Changing an antibody Fv against a DUF1902 domain-containing protein

The target is a DUF1902 domain-containing protein from Alphaproteobacteria, with this sequence: MSSYTVHARWDPTSATWWTDGEDIPGLTCQADSFEELVDVIFELGPELLRDNGIEPLGQSVEINVVAERRATACIAA

The starting Fv, with VH and VL each numbered sequentially, is: VH: QVQLKQSGPGLVQPGGSLSITCTVSGFSSEDLYDHWVRQSPGKGLEWLGVISSDGSTYYNTPFTSRLSINKDNSKSQVFFKMNSLQSNDTAIYYCARTIRSRRSPLQYWGQGTLVTVSA VL: DIQMTQSPVILSVSPGERVSFSCRASQSLSLYLHWYQQRTNGSPRLLIKYVHFPQSGIPSRFSGSGSGTDFTLSINSVESEDIADYYCQQSYSYPLTFGAGTKLELK

This is the structural model for those sequences.
């Protein structure tokens, strides 16, 4: 069973979560929340894998979503 | 190939009731949402309500007192009933289905049922 | 309820021209914005889902763009079969709501 890792990244300027299509070809999207992005990754990822000829109809795949968010924080008293 | 076929009456008297059956054929999945949408010159496309595969329903607020959506999974049928129709309920009524999520687009549509309410 | 405003009401273009349909929402939809085509005497047909993902079988001349509250459907070279009404619809929250539509006609 094939496994795919989709990277979700936070853009602090737009305050959105996004994926750039490097993990599953064509899966580029931007959402206001991580949960909304994950929902669409799960819905569209398999469809794109099938439509791009990467996985055949009826194949089960594993999709892992990995989130990255960085911030600078100050150590206070 | 999924198809939605609608039945039901074409003419309703004022104060009467409307019943439409939507029969679904083809492959189906477990996370199914069956919506009802109507279209009229005055209001355009207007969402009426939804029933999920587990039987849960949500009705658009103006219709909560007179709308009932039910289903029979063994027959792949969804039933739409609306009471107390008036002339402004004249419209084409559609069933539509989404799969996977309640936020998914309306991917499958029935052929529509023209309902005319006349004195 | 989320209000969907489409403009213009009518678009008149010549075959082969590029055309764009505008849709504005009363609040952010995140990515829960979809486009439908409805030909005369037909049911609505899903064209573009989640802002810019085409439904399977939709011609490549159709594309979607936008974010937040402002969205655009485009046809890069209009064909006669594209004569129809076009609707945007949000699925962010219940009740689901549609724009009033834009009619595409040929000159």
């Amino acid at each position: 069973m094939s496994s795919y890792t989709v990277h979700a990244r936070w853009d602090p300027t737009s305050a959105t979560w996004w994926t750039d299509g490097e993990d599953i070809p064509g899966l580029t999207c931007q959402a206001d929340s991580f949960e909304e992005l994950v929902d669409v990754i799960f819905e569209l990822g398999p469809e794109l894998l099938r439509d791009n000829g990467i996985e055949p109809l009826g194949q089960s795949v594993e999709i892992n979503v990995v989130a990255e968010r960085r911030a600078t924080a100050c150590i206070a008293a | 190939q999924v198809q939605l076929k609608q039945s039901g009456p074409g003419l309703v008297q004022p104060g009467g009731s409307l019943s439409i059956t939507c029969t679904v054929s083809g492959f189906s999945s477990e996370d199914l949402y069956d919506h009802w949408v109507r279209q009229s010159p005055g209001k355009g496309l207007e969402w009426l309500g939804v029933i999920s595969s587990d039987g849960s329903t949500y009705y658009n607020t103006p219709f909560t007192s007179r709308l009932s959506i039910n289903k029979d999974n063994s027959k792949s049928q969804v039933f739409f009933k609306m009471n107390s129709l008036q002339s402004n309920d004249t419209a084409i009524y559609y069933c539509a289905r989404t799969i996977r999520s309640r936020r998914s687009p309306l991917q499958y549509w029935g052929q529509g049922t023209l309902v005319t309410v006349s004195a | 309820d989320i209000q969907m405003t489409q403009s213009p009401v009518i678009l008149s273009v010549s075959p082969g021209e590029r055309v764009s349909f505008s849709c504005r929402a009363s609040q952010s939809l995140s990515l829960y914005l979809h486009w439908y085509q409805q030909r005369t005497n037909g049911s609505p047909r899903l064209l573009i889902k989640y802002v810019h993902f085409p439904q399977s079988g939709i011609p490549s001349r159709f594309s979607g763009s936008g974010s937040g509250t402002d969205f655009t459907l485009s046809i890069n070279s209009v064909e006669s079969e594209d004569i129809a009404d076009y609707y945007c619809q949000q699925s962010y929250s219940y009740p689901l709501t549609f724009g009033a539509g834009t009619k595409l006609e040929l000159k």

All structures here are predicted, and every change in binding comes from a computational model's assessment of them, with nothing measured.

The first design combines VL p.Ser28Gly/p.Lys49Ala, in CDR-L1 and the framework respectively. Its predicted binding falls far below that of the starting Fv, which serves as the reference until a design surpasses it. In the reference, VL Ser28 hydrogen-bonds to target Asp32 in a loop, and VL Lys49 forms a salt bridge with target Glu47 in a helix. Glycine has no hydroxyl and alanine no charge, so neither can keep its acidic partner, and the model finds no reliable placement for the variant. Either loss could be responsible, and both changes are dropped.

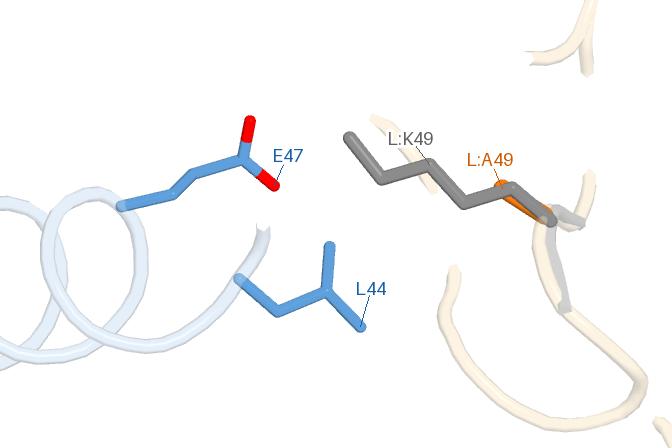
VL p.Lys49Ala is overlaid on the reference pose near target Leu44 and Glu47, with the old side chain gray, the new one orange and the target residues blue. Here and below, any dashes link polar atoms that lie close in one sampled model; the discussion ignores those that don't recur across predictions.

Next, VH p.Ser101Tyr in CDR-H3 appears neutral for predicted binding. The serine has no lasting contact with the target, whereas the tyrosine reaches the helix and lies against target Asp39 and Glu43. Touching more of the target is therefore no guarantee of improvement, and the reference keeps its serine.

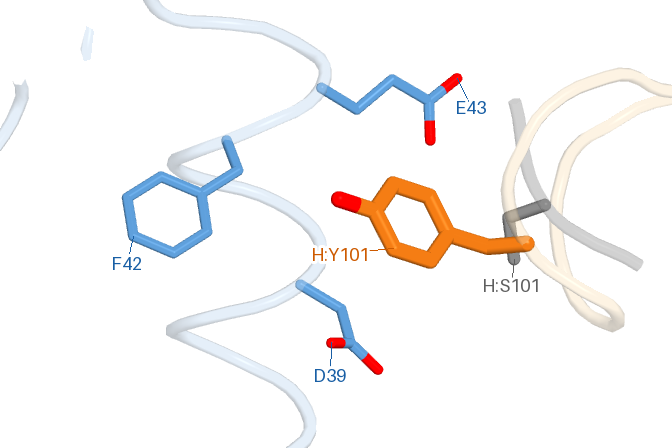
VH p.Ser101Tyr is shown with target Asp39, Phe42 and Glu43.

Under VL p.Ser28Ile in CDR-L1, modelled affinity drops sharply. Isoleucine replaces the hydroxyl that bonds to target Asp32 with a branched hydrocarbon, and no dependable complex emerges. A bulky nonpolar group is plausibly a poor neighbor for that carboxylate. This change stands alone, so it shows that VL position 28 is sensitive even with VL Lys49 intact. The serine stays.

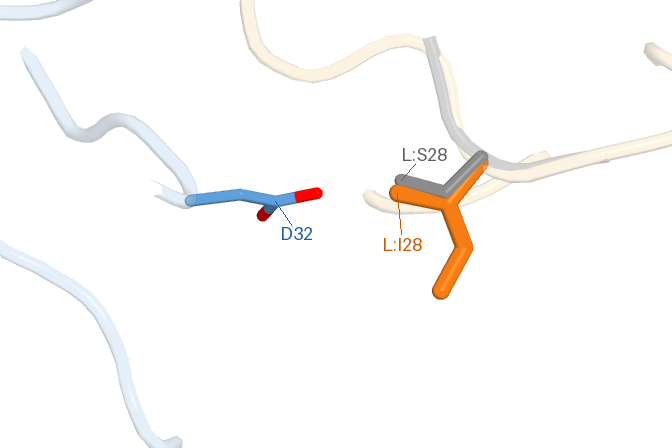
VL p.Ser28Ile is superimposed on the reference pose beside target Asp32.

The VL p.Ser30Thr variant, also in CDR-L1, is predicted to underperform the reference by a wide margin. VL Ser30 nestles against target Asp32 and hydrogen-bonds to its backbone, as well as to target Glu36. Threonine retains a hydroxyl, yet the variant cannot be placed with confidence. Its extra methyl group may crowd the site or turn the hydroxyl away from its partners, so that even a conservative replacement fits badly. The change is discarded.

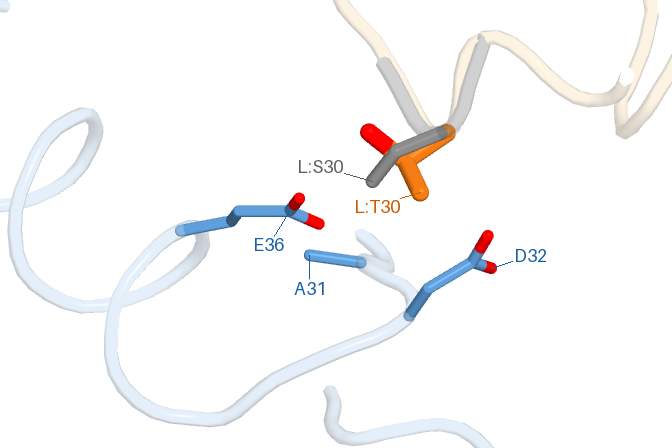
VL p.Ser30Thr is laid onto the reference pose with target Ala31, Asp32 and Glu36.

In CDR-L2, VL p.Phe53Leu appears to compromise predicted binding severely. The phenylalanine rests on a hydrophobic patch formed by target Leu27, Cys29 and Leu44, where loop, strand and helix meet. With leucine, the binding arrangement becomes uncertain. Leucine is also hydrophobic, which suggests that this patch needs the reach and flat face of the ring. The reference keeps VL Phe53.

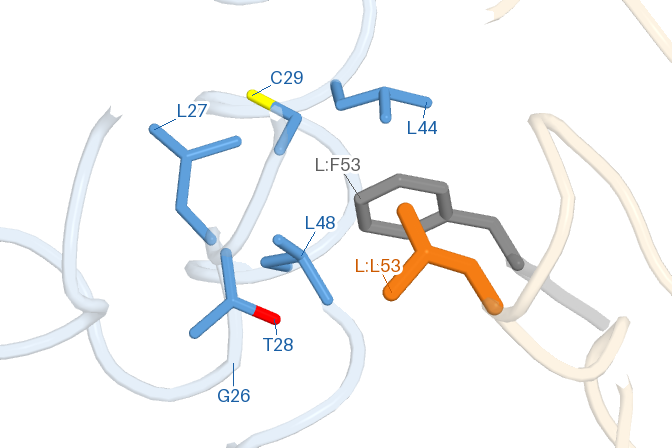
VL p.Phe53Leu is shown among target Gly26, Leu27, Thr28, Cys29, Leu44 and Leu48.

Under VL p.Ser30Lys/p.His52Leu, spanning CDR-L1 and CDR-L2, computed affinity goes down steeply. The model gives no trustworthy complex, so only the old contacts offer clues. Lysine might seem suited to target Asp32 and Glu36, but its long chain is unlikely to reproduce the close hydrogen bonds of VL Ser30. The leucine side chain cannot make the hydrogen bond that VL His52 forms with the backbone of target Thr28. These effects cannot be separated, and neither change is kept.

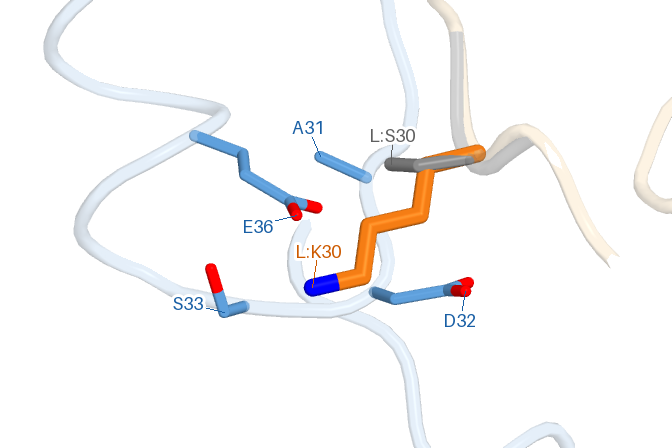
VL p.Ser30Lys is overlaid on the reference pose near target Ala31, Asp32, Ser33 and Glu36.

The VH p.Ser101Leu variant, in CDR-H3, outperforms the reference in predicted binding. Where serine makes no persistent contact, leucine leans against target Asp39 and Glu43. Acidic side chains have nonpolar carbons behind their charged tips, and a leucine can cover these. Tyrosine reaches the same residues without a benefit, so the contacts alone do not explain the difference. Perhaps the smaller aliphatic group fits the helix surface more comfortably. This design becomes the reference.

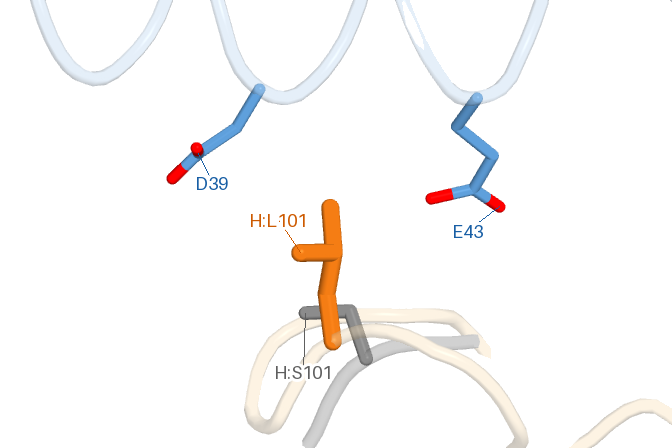
VH p.Ser101Leu is shown with target Asp39 and Glu43.

On that background, VL p.Ser56Arg in CDR-L2 appears to weaken modelled binding greatly. The serine has no regular partner on the target, yet the arginine variant has no well-defined bound position. No lost contact accounts for this, although the large charged side chain might disturb its own loop or the approach to the target. VL Ser56 is retained.

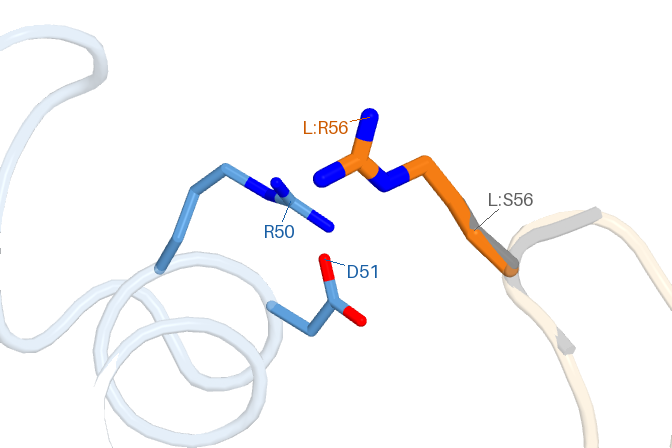
VL p.Ser56Arg is superimposed on the reference pose with target Arg50 and Asp51.

Under VL p.Tyr92Arg in CDR-L3, predicted affinity goes up. The tyrosine only grazes target Glu36, whereas arginine lies along target Asp32 and forms salt bridges with both Asp32 and Glu36. Its long chain and broad, positively charged tip seem well suited to spanning these acids. It also engages them while leaving their existing partners, VL Ser28 and Ser30, in place. The new reference carries VL Arg92 together with VH Leu101.

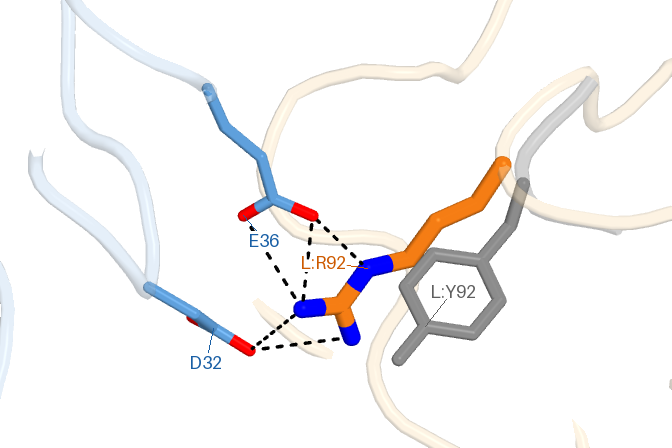
VL p.Tyr92Arg is shown with target Asp32 and Glu36.

The design with VH p.Leu101Tyr/VL p.Tyr50Leu, in CDR-H3 and CDR-L2, is expected to bind far less well than the reference. It yields no convincing complex. In the reference, VH Leu101 touches target Asp39 and Glu43, while VL Tyr50 spreads across target Val40, Glu43 and Leu44 and hydrogen-bonds to Glu43. Leucine at VL position 50 gives up both the ring and the hydroxyl. Since tyrosine at VH position 101 is tolerated in an earlier design, the VL change is the likelier cause, but it is not tested alone. Both are set aside.

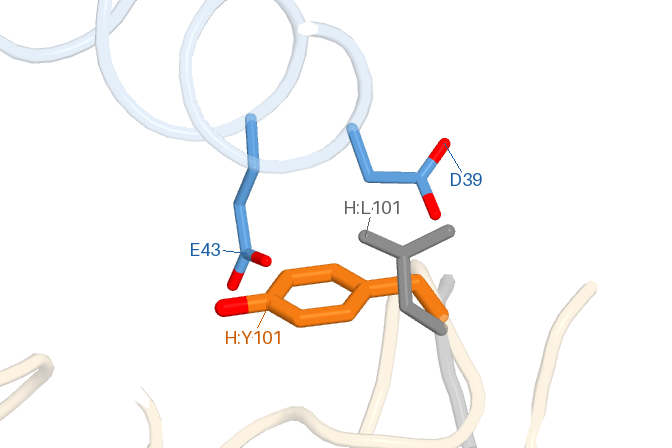
VH p.Leu101Tyr is laid onto the reference pose beside target Asp39 and Glu43.

In CDR-L1, VL p.Tyr32Phe appears to leave computed binding about the same. The tyrosine sits against target Glu36, and phenylalanine keeps that contact while also touching target Val40. The hydroxyl thus seems dispensable, though the added nonpolar contact brings no clear gain. The reference is unchanged.

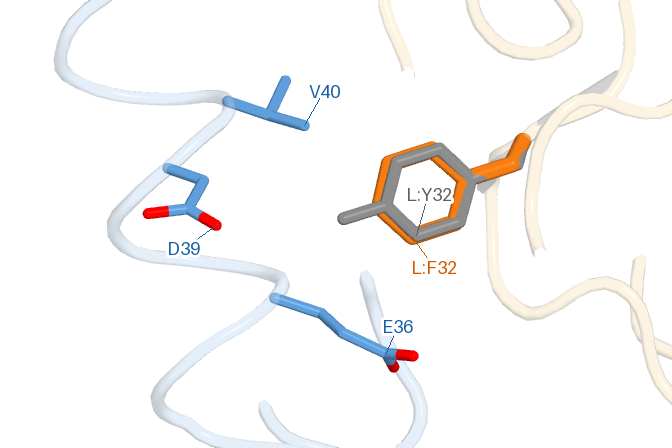
VL p.Tyr32Phe is shown with target Glu36, Asp39 and Val40.

Under VL p.Tyr32Phe/p.His52Asn, in CDR-L1 and CDR-L2, modelled affinity rises. VL Phe32 again meets target Glu36 and Val40. VL Asn52 preserves the histidine's hydrogen bond to the backbone of target Thr28 and also bonds to the threonine's side chain. A compact amide that can both donate and accept hydrogen bonds is a plausible match for this strand residue. Because the phenylalanine alone is neutral against the same reference, the gain points to the asparagine, though it may depend on having both. The pair is carried into the new reference.

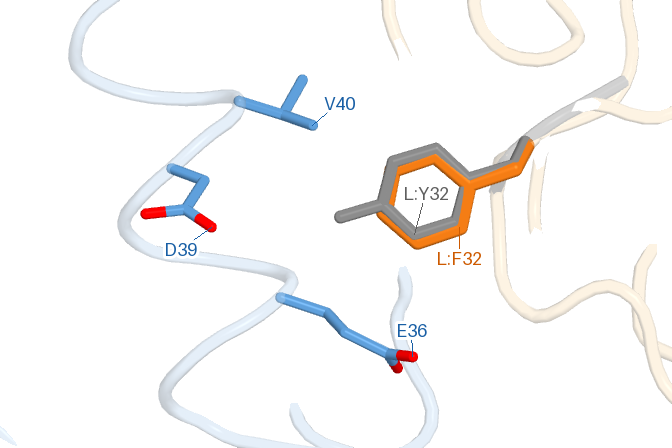
VL p.Tyr32Phe is shown in the paired design, with target Glu36, Asp39 and Val40.

The predicted binding of the VL p.Gln55Glu variant, in CDR-L2, parallels that of the reference. Glutamine makes no consistent contact here, and glutamate brings a negative charge near target Glu47. Like charges repel, but no clear penalty appears, perhaps because water screens them or the side chains can move apart. The change is not adopted.

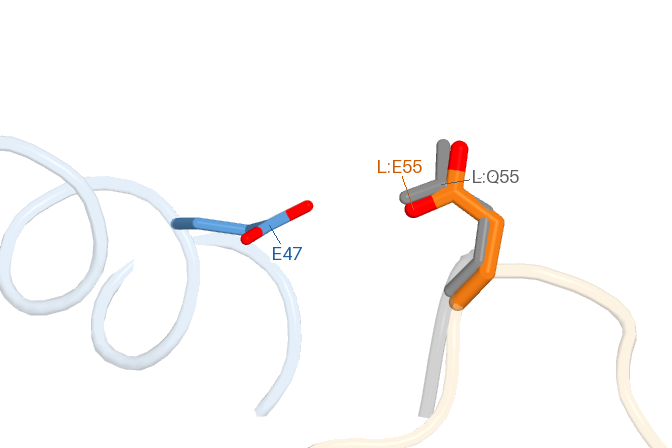
VL p.Gln55Glu is shown near target Glu47.

In CDR-H3, VH p.Ile99Gly appears to be neutral for modelled binding. Neither residue keeps up a contact with the target. Removing a branched side chain can loosen a loop, but any such effect makes little difference here, and VH Ile99 stays.

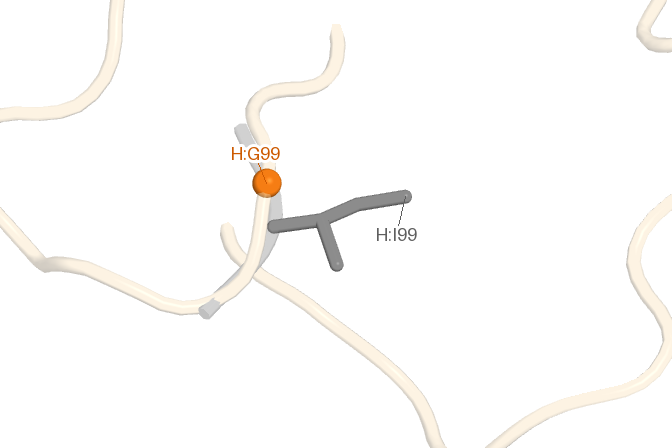
VH p.Ile99Gly is shown with no target residue near enough to draw.

Under VH p.Ser104Thr/VL p.Leu31Arg, in CDR-H3 and CDR-L1, expected affinity falls heavily. In the reference, VH Ser104 hydrogen-bonds to target Glu43, and VL Leu31 tucks against target Ala31 and Val40. The variant settles into no credible arrangement. Arginine would bring a charge into a nonpolar spot, and threonine's methyl group could upset the hydrogen bond, so either or both may be responsible. Neither is kept.

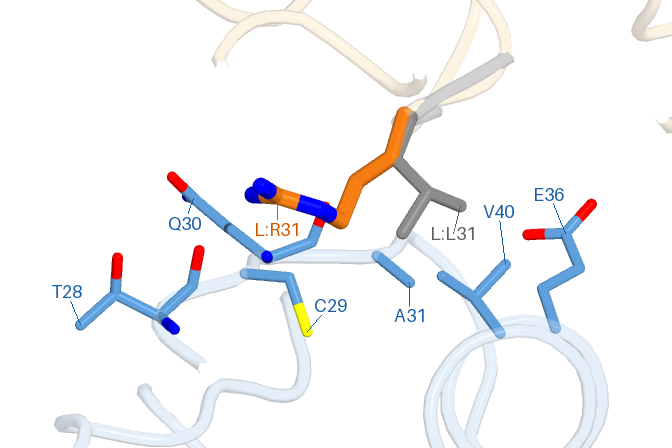
VL p.Leu31Arg is overlaid on the reference pose among target Thr28, Cys29, Gln30, Ala31, Glu36 and Val40.

The best design overall carries VH p.Ser101Leu with VL p.Tyr32Phe/p.His52Asn/p.Tyr92Arg. It is predicted to bind far better than the starting Fv, and its interface is modelled with confidence. Its sequence is: VH: QVQLKQSGPGLVQPGGSLSITCTVSGFSSEDLYDHWVRQSPGKGLEWLGVISSDGSTYYNTPFTSRLSINKDNSKSQVFFKMNSLQSNDTAIYYCARTIRLRRSPLQYWGQGTLVTVSA VL: DIQMTQSPVILSVSPGERVSFSCRASQSLSLFLHWYQQRTNGSPRLLIKYVNFPQSGIPSRFSGSGSGTDFTLSINSVESEDIADYYCQQSRSYPLTFGAGTKLELK

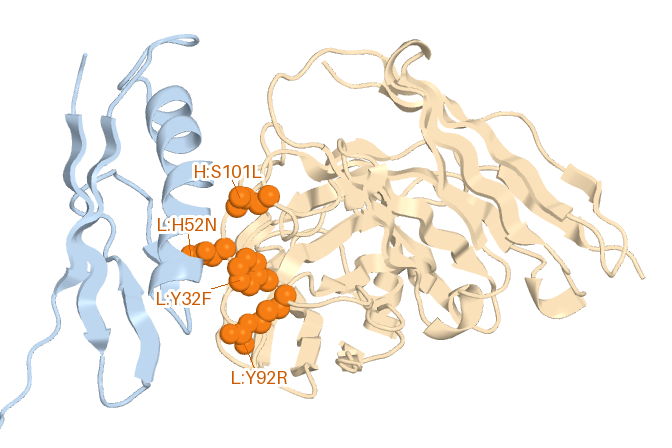
The whole final complex is shown with the target pale blue, the binder pale orange and the side chains that differ from the start as orange spheres.

Against this target, the predictions favor a binder that covers the nonpolar surface between strand and helix and supplies polar partners to the acids around it. VL provides most of that cover. It works best with leucine at position 31 against target Ala31 and Val40, tyrosine at 50 across target Val40, Glu43 and Leu44, and phenylalanine at 53 on the patch around target Leu27, Cys29 and Leu44. At VL position 32, either tyrosine or phenylalanine serves beside target Glu36.

For the polar contacts, the predictions favor small hydroxyl side chains close in and long positive ones where there is room to reach. The best design keeps VL Ser28 at target Asp32, VL Ser30 at target Asp32 and Glu36, and VH Ser104 at target Glu43, along with the salt bridges from VH Arg103 to target Glu36 and from VL Lys49 to target Glu47. The predicted gains build on that network, with leucine at VH position 101 against the helix, arginine at VL position 92 between target Asp32 and Glu36, and asparagine at VL position 52, in the company of VL Phe32, bonding to target Thr28.

The predictions argue against bulkier residues at VL positions 28 and 30, leucine in place of VL Phe53, and arginine at VL position 56. Replacing VL Leu31, Lys49 or Tyr50, or VH Ser104, also looks risky, though that evidence comes only from paired changes. Acidic as this surface is, added positive charge is favored only where it reaches a carboxylate without displacing a side chain that already fits.